Substitutions in a helical minibinder against YhcF

The starting design was a 72-residue minibinder with three helices, two of which lay against YhcF, a GntR-family DNA-binding transcriptional regulator from Eubacteriales. All structures and binding effects described here were computed, not observed.

Target sequence: MQIKFDSVKPIYVQIAEAIEDEIITGNLKEGQQCYSQLIISRELNVNPATAAKGINLLVTEGILLKQRGLAMIVANGAREQILEKRKTEGFDALGRELVNEAKKLGLKYEQVIEIIKRYF

Starting binder: SEEERGRAENRELFESILARLEDAARNSSSERVRASGRRKAARLRRMYSRHRSAGSSPAQIRLMLVMFERLM

Modelled complex:
Amino acid sequence: MQIKFDSVKPIYVQIAEAIEDEIITGNLKEGQQCYSQLIISRELNVNPATAAKGINLLVTEGILLKQRGLAMIVANGAREQILEKRKTEGFDALGRELVNEAKKLGLKYEQVIEIIKRYF
Amino acid sequence: SEEERGRAENRELFESILARLEDAARNSSSERVRASGRRKAARLRRMYSRHRSAGSSPAQIRLMLVMFERLM
């Protein structure tokens, strides 16, 4: 059995998640510039509207700060906000996918719990 | 220094991605995949060179490499 935790996601989601991952790891620090959607579109060969959509997701959530004529800036507090979102929203979704797969395979609650315990 | 460490990590990531693309370009049974690997490898090389020449920070270059890898 193979569980897929990263199904085919829209490109704009993948762009947004990559930026978030770099903020979480500390490789992209709060206050640092992030590339504009135009540079991302050119370098990754993606539709400009798609790159903009990915950036705008993060601007709407307050993770990136949009400045006229300038690259995006990582907002103060962004790392903590992303971590909280991923713990509450992202992890719940993974749990639902795990349970759905378990049901397809006929696994009982106790069997699933025993599997989880092996990795803690 | 942190900057030197960041540049070294970027070089390692760049080479890792490039190796995967060049392997696909040479060894895939599909000509479509081989051609795609060649195009992506060329684009990766140009992107990496361009941003290093422009003086982008190690963090900026890493972000572009990670996004490239994710979308390849």

The binder's helix 3 laid Leu63, Met64, Met67, Phe68 and Leu71 across a largely hydrophobic target surface that included Ile11, Ile19, Ile40 and Leu44. Alongside, its Arg62 formed a salt bridge with target Glu22, and its Arg70 with Glu17 and Asp21. Helix 2 brought Met47, Arg50 and His51 to target Glu43, with His51 also hydrogen bonding to Tyr35. From helix 1, Glu2 paired with target Lys29. Every substitution below was in the binder.

1. Against the starting design, the Val66 to Ile variant roughly tied on predicted affinity. Valine had rested against target Glu22, whereas the larger isoleucine only grazed Glu22 and Ala18, and binder Arg70 lost its salt bridge to Glu17. Valine stayed.

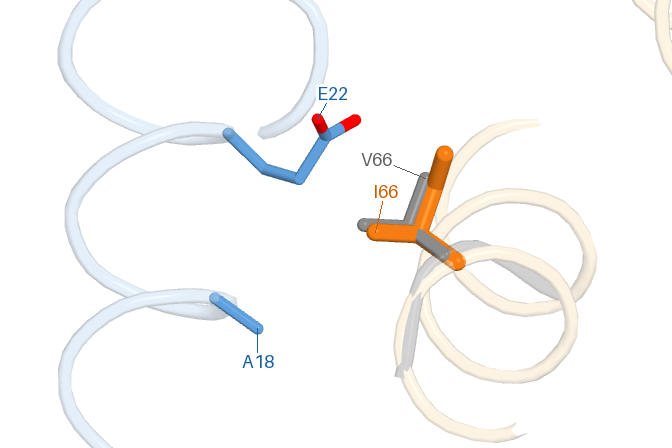
Val66 to Ile near Ala18 and Glu22, with the old side chain gray, the new one orange and target residues blue. These views use one predicted model apiece and draw its polar contacts as dashes; the text counts only contacts that most of the models share.

2. With His51 to Gln and Met64 to Leu, the binder was predicted to hold the target more firmly. Glutamine preserved the hydrogen bonds to target Tyr35 and Glu43. Leucine still lay against both residues but lost Leu44, while binder Met67 gained target Ile19. The less flexible leucine may have been easier to order at the interface, though neither substitution was tested alone. Both were carried forward.

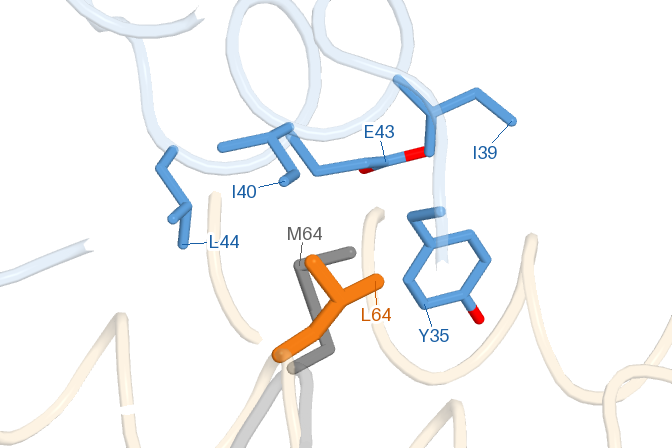
Met64 to Leu among target Tyr35, Ile39, Ile40, Glu43 and Leu44.

3. Changing Arg62 to Phe brought a predicted loss of binding. The salt bridge to target Glu22 and the contact with Asn27 gave way to a ring lying against Glu22. That probably left the carboxylate partly covered without a polar partner, and arginine was retained.

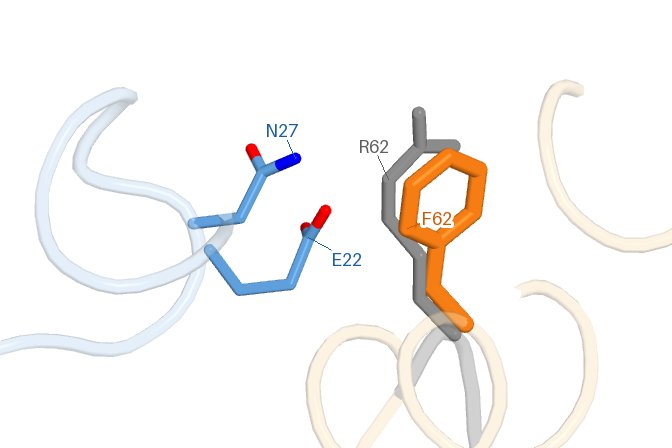
Arg62 to Phe beside target Glu22 and Asn27.

4. Following Met47 to Ser, modelled binding was enhanced. Methionine had simply leaned on target Glu43, but serine hydrogen bonded to both its side chain and its backbone. Binder Ser56 also settled against Tyr35, and Leu64 reached Leu44. A small hydroxyl seemed to suit this acidic spot better than a long nonpolar chain, and the variant became the best design so far.

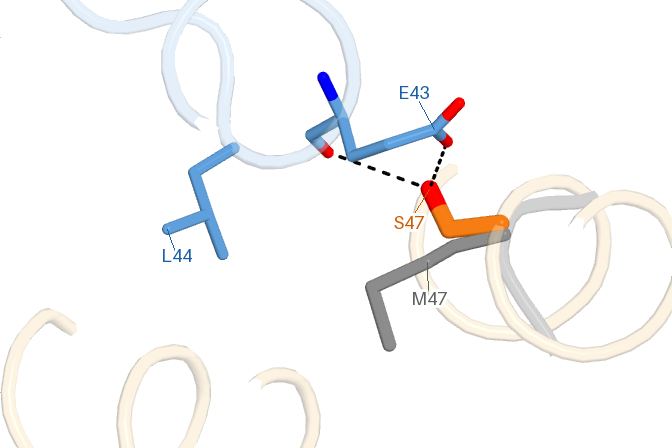
Met47 to Ser next to target Glu43 and Leu44.

5. The variant combining Ser47 to Phe and Gln60 to Arg was predicted to be a far weaker binder than the best design so far. Phenylalanine touched target Glu43 and Leu44 but could not replace serine's hydrogen bonds. Arginine lay against Tyr35 as glutamine had, while binder Ser56 lost its hold on that tyrosine. The missing hydrogen bonds were a plausible cause, although the blame could not be divided. Neither substitution was kept.

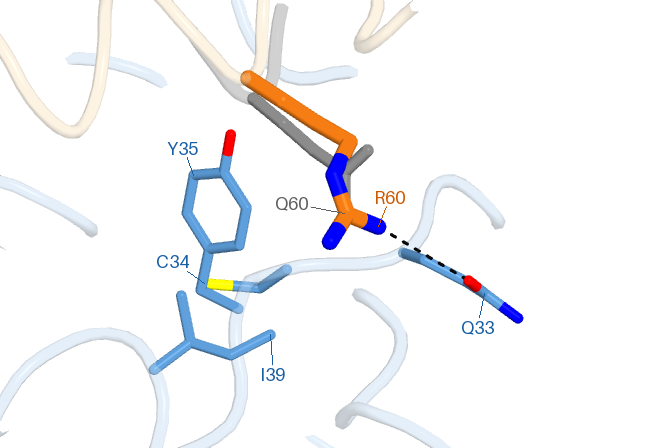
Gln60 to Arg near target Gln33, Cys34, Tyr35 and Ile39.

6. The Arg43 to Ile and Leu64 to Ile variant lost heavily on computed affinity and was set aside. Binder Ile43 still met target Asn45, but arginine's hydrogen bond to the backbone of target Arg42 was gone. Ile64 touched Tyr35 in place of Leu44, and the binder's Ser47 and Ser56 both lost hydrogen bonds. Isoleucine branches close to the backbone, so either substitution may have disturbed how the helices sat.

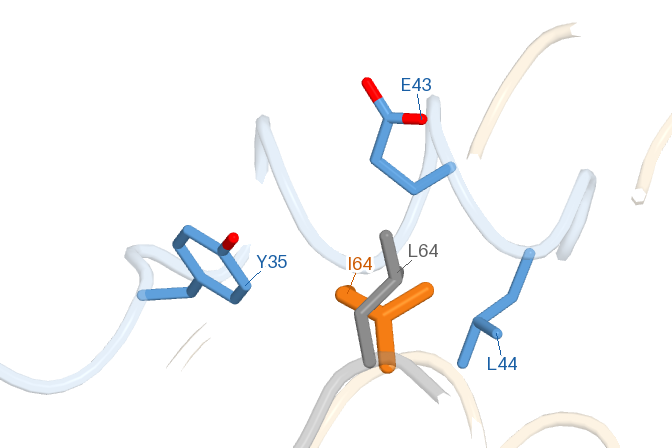
Leu64 to Ile among target Tyr35, Glu43 and Leu44.

7. With Ser49 to Asp and Arg62 to His, the binder held the target about as firmly in the prediction. Position 49 made no lasting contact with either side chain. Histidine exchanged the salt bridge to target Glu22 for a hydrogen bond and let go of Asn27. The pair was not adopted.

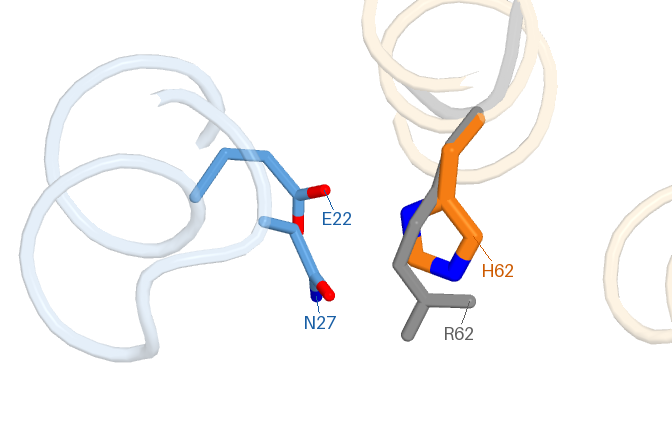
Arg62 to His near target Glu22 and Asn27.

8. Arg62 to His on its own produced essentially no change in predicted binding, which suggested that Asp49 had mattered little. Histidine again hydrogen bonded to target Glu22, and binder Leu63 again picked up Ala18. Taken with the phenylalanine result, this implied that Glu22 needed a polar partner but not necessarily a salt bridge. Arginine stayed.

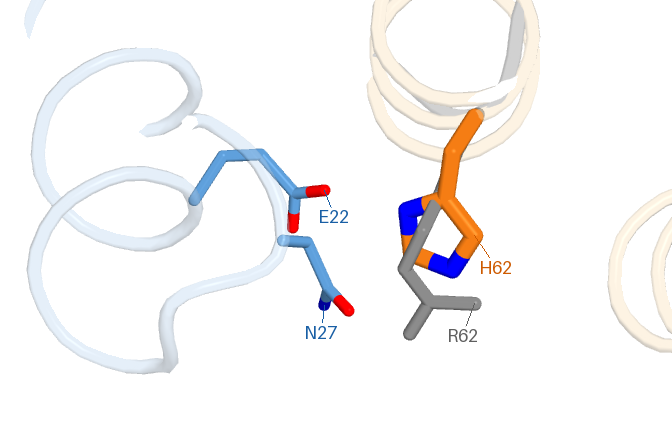
Arg62 to His as a single substitution, with target Glu22 and Asn27.

9. After Gln51 to Phe and Ala59 to Ser, modelled binding was greatly reduced. Phenylalanine stayed against target Tyr35 and Glu43 but could hydrogen bond to neither, and binder Ser56 lost its bond to Tyr35 too. Serine, replacing an alanine that had only brushed the target, bonded to the backbone of Asn27. That gain apparently could not offset the losses around Tyr35, and both substitutions were dropped.

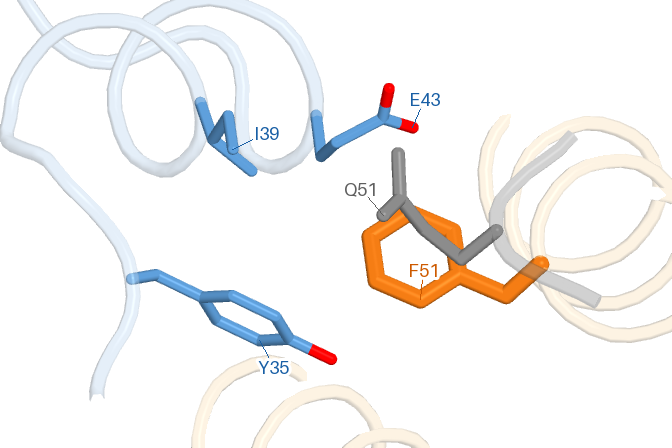
Gln51 to Phe facing target Tyr35, Ile39 and Glu43.

10. The Leu13 to Phe and Arg20 to Ala variant was predicted to bind much like the best design so far, and did not replace it. Both positions lay on helix 1 and had no persistent target contact before or after. Binder Arg70 lost its salt bridge to Glu17, again at no evident cost.

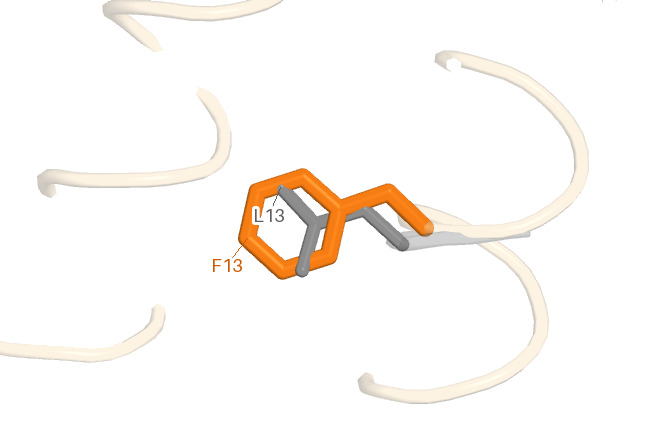
Leu13 to Phe, with no target residue close enough to be drawn.

11. The Gln51 to Met and Leu71 to Phe variant lost on predicted affinity and was not kept. Phenylalanine extended leucine's contact with target Gln14 to Ile11, Ile15 and Leu44. Methionine, however, gave up the hydrogen bonds to Tyr35 and Glu43. Their loss may have outweighed the broader hydrophobic contact, but the merit of Phe71 alone remained unknown.

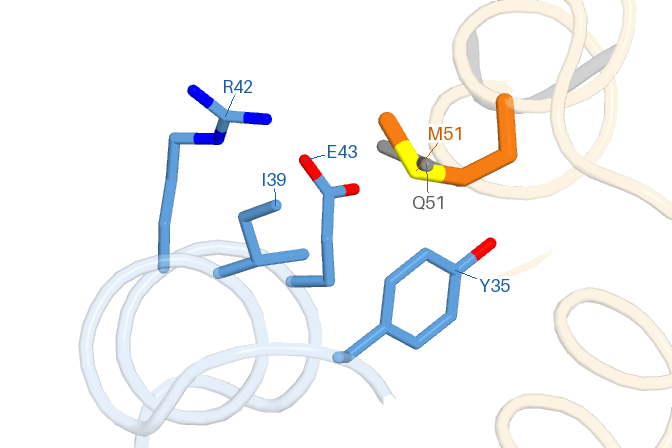
Gln51 to Met near target Tyr35, Ile39, Arg42 and Glu43.

12. With Lys40 to Asn, Arg62 to His and Met67 to Leu, the binder was expected to hold the target more firmly. Binder position 40 remained off the interface. His62 hydrogen bonded to target Glu22 and this time retained Asn27. Leu67 gave up Ile19 but kept Ile15, Ala18, Ile40 and Leu44, while binder Ala59 reached Leu28, Leu63 reached Ala18 and Met72 reached Leu44. Since His62 alone had been neutral, a better fit of leucine in this hydrophobic patch was a reasonable but unproven explanation. All three were carried forward.

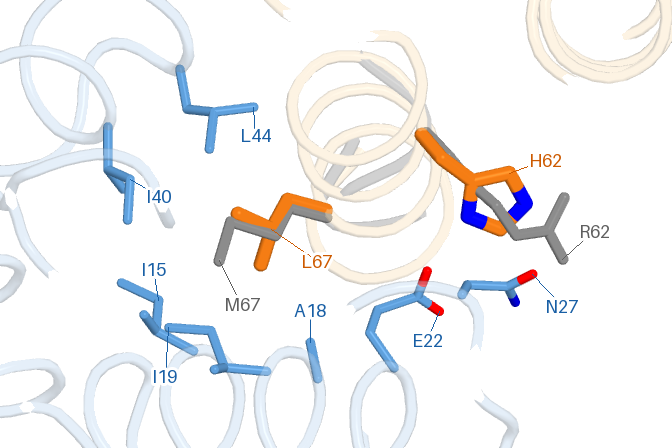
Met67 to Leu and Arg62 to His, with target Ile15, Ala18, Ile19, Glu22, Asn27, Ile40 and Leu44.

13. Changing Glu2 to Ala made no appreciable difference to computed binding, although it removed the salt bridge to target Lys29. An ion pair near a chain end is often well solvated and may contribute little. Glutamate remained.

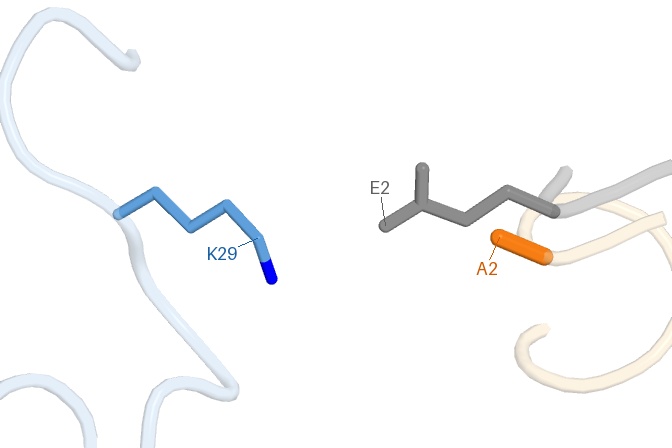
Glu2 to Ala near target Lys29.

14. Following Ser47 to Met, Gln51 to Phe and His62 to Arg, predicted binding fell sharply. Arginine restored the salt bridge to target Glu22, an exchange that had earlier been neutral. Met47 and Phe51 both touched Glu43, and the ring also met Tyr35 and Ile39, but neither side chain hydrogen bonded there. Stripping Glu43 of these polar partners was the likeliest cause, and the variant was discarded.

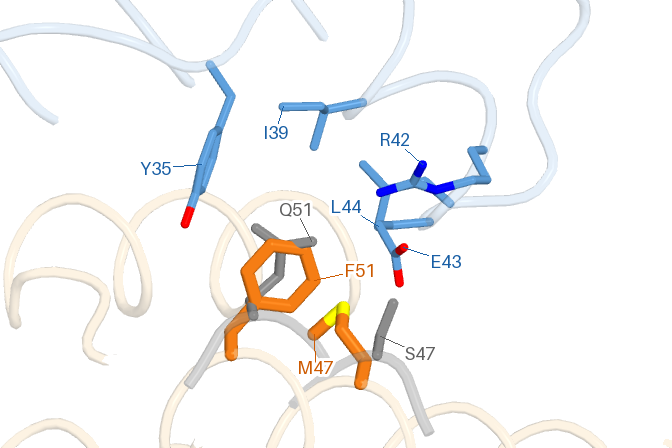
Gln51 to Phe and Ser47 to Met around target Tyr35, Ile39, Arg42, Glu43 and Leu44.

15. The Glu9 to Ser variant was about level with the best design so far in modelled binding. This helix 1 glutamate had only skimmed target Asn27, so little was lost when the shorter serine fell out of reach. It was not adopted.

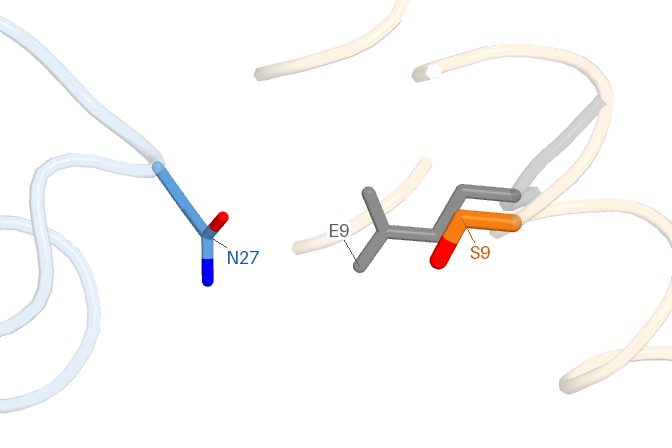
Glu9 to Ser near target Asn27.

16. The variant carrying Glu2 to Asn, Ala59 to Tyr and Phe68 to Leu lost badly on predicted affinity and was not kept. Asn2 dropped the seemingly dispensable bridge to target Lys29. Tyr59 lay against Gln32 instead of Leu28, and Leu68 still touched Leu44. Binder Arg43, Ser47 and Leu67 lost contacts with target Asn45, Glu43 and Ile40, respectively. The bulky tyrosine may have shifted the binder, though the smaller side chain at 68 could also have contributed.

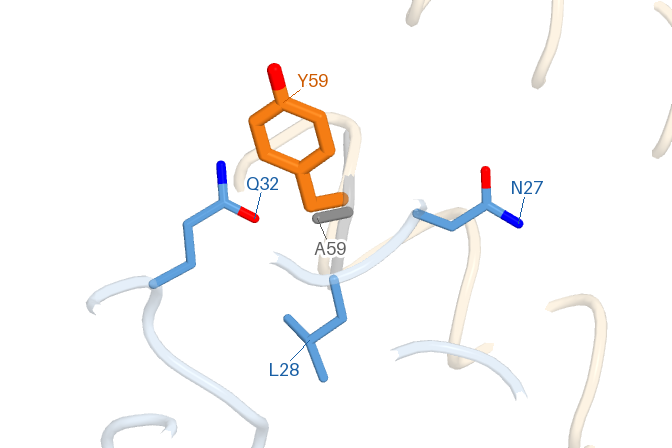
Ala59 to Tyr beside target Asn27, Leu28 and Gln32.

The best design overall was variant 12, which had a confidently modelled interface and was predicted to bind far better than the start. It carried Lys40 to Asn, Met47 to Ser, His51 to Gln, Arg62 to His, Met64 to Leu and Met67 to Leu.

Final binder: SEEERGRAENRELFESILARLEDAARNSSSERVRASGRRNAARLRRSYSRQRSAGSSPAQIHLLLVLFERLM

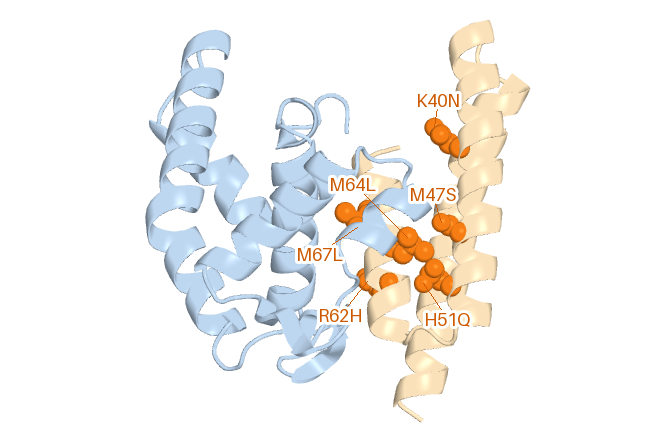
The final complex, with the target pale blue, the binder pale orange and side chains that differ from the start as orange spheres.

For this target, the predictions favored hydrophobic side chains on helix 3 flanked by hydrogen-bonding ones. Binder Leu63, Leu67, Phe68 and Leu71 covered the surface formed by target Ile11, Ile15, Ala18, Ile19, Ile40 and Leu44, with Leu64 adjoining Glu43. The leucines at 64 and 67 each arrived alongside other substitutions, so their individual worth remained uncertain. Target Glu43 and Tyr35 were best served by a small hydroxyl at binder position 47 and glutamine at 51, supported by Arg50 and Ser56. Target Glu22 accepted either arginine or histidine at 62.

The predictions argued against nonpolar side chains at binder positions 47, 51 and 62, where they covered polar groups without satisfying them. More tentatively, they disfavored isoleucine at 43 or 64 and a bulky residue at 59. The helix 1 positions tried and the peripheral salt bridges to target Lys29 and Glu17 appeared to matter little.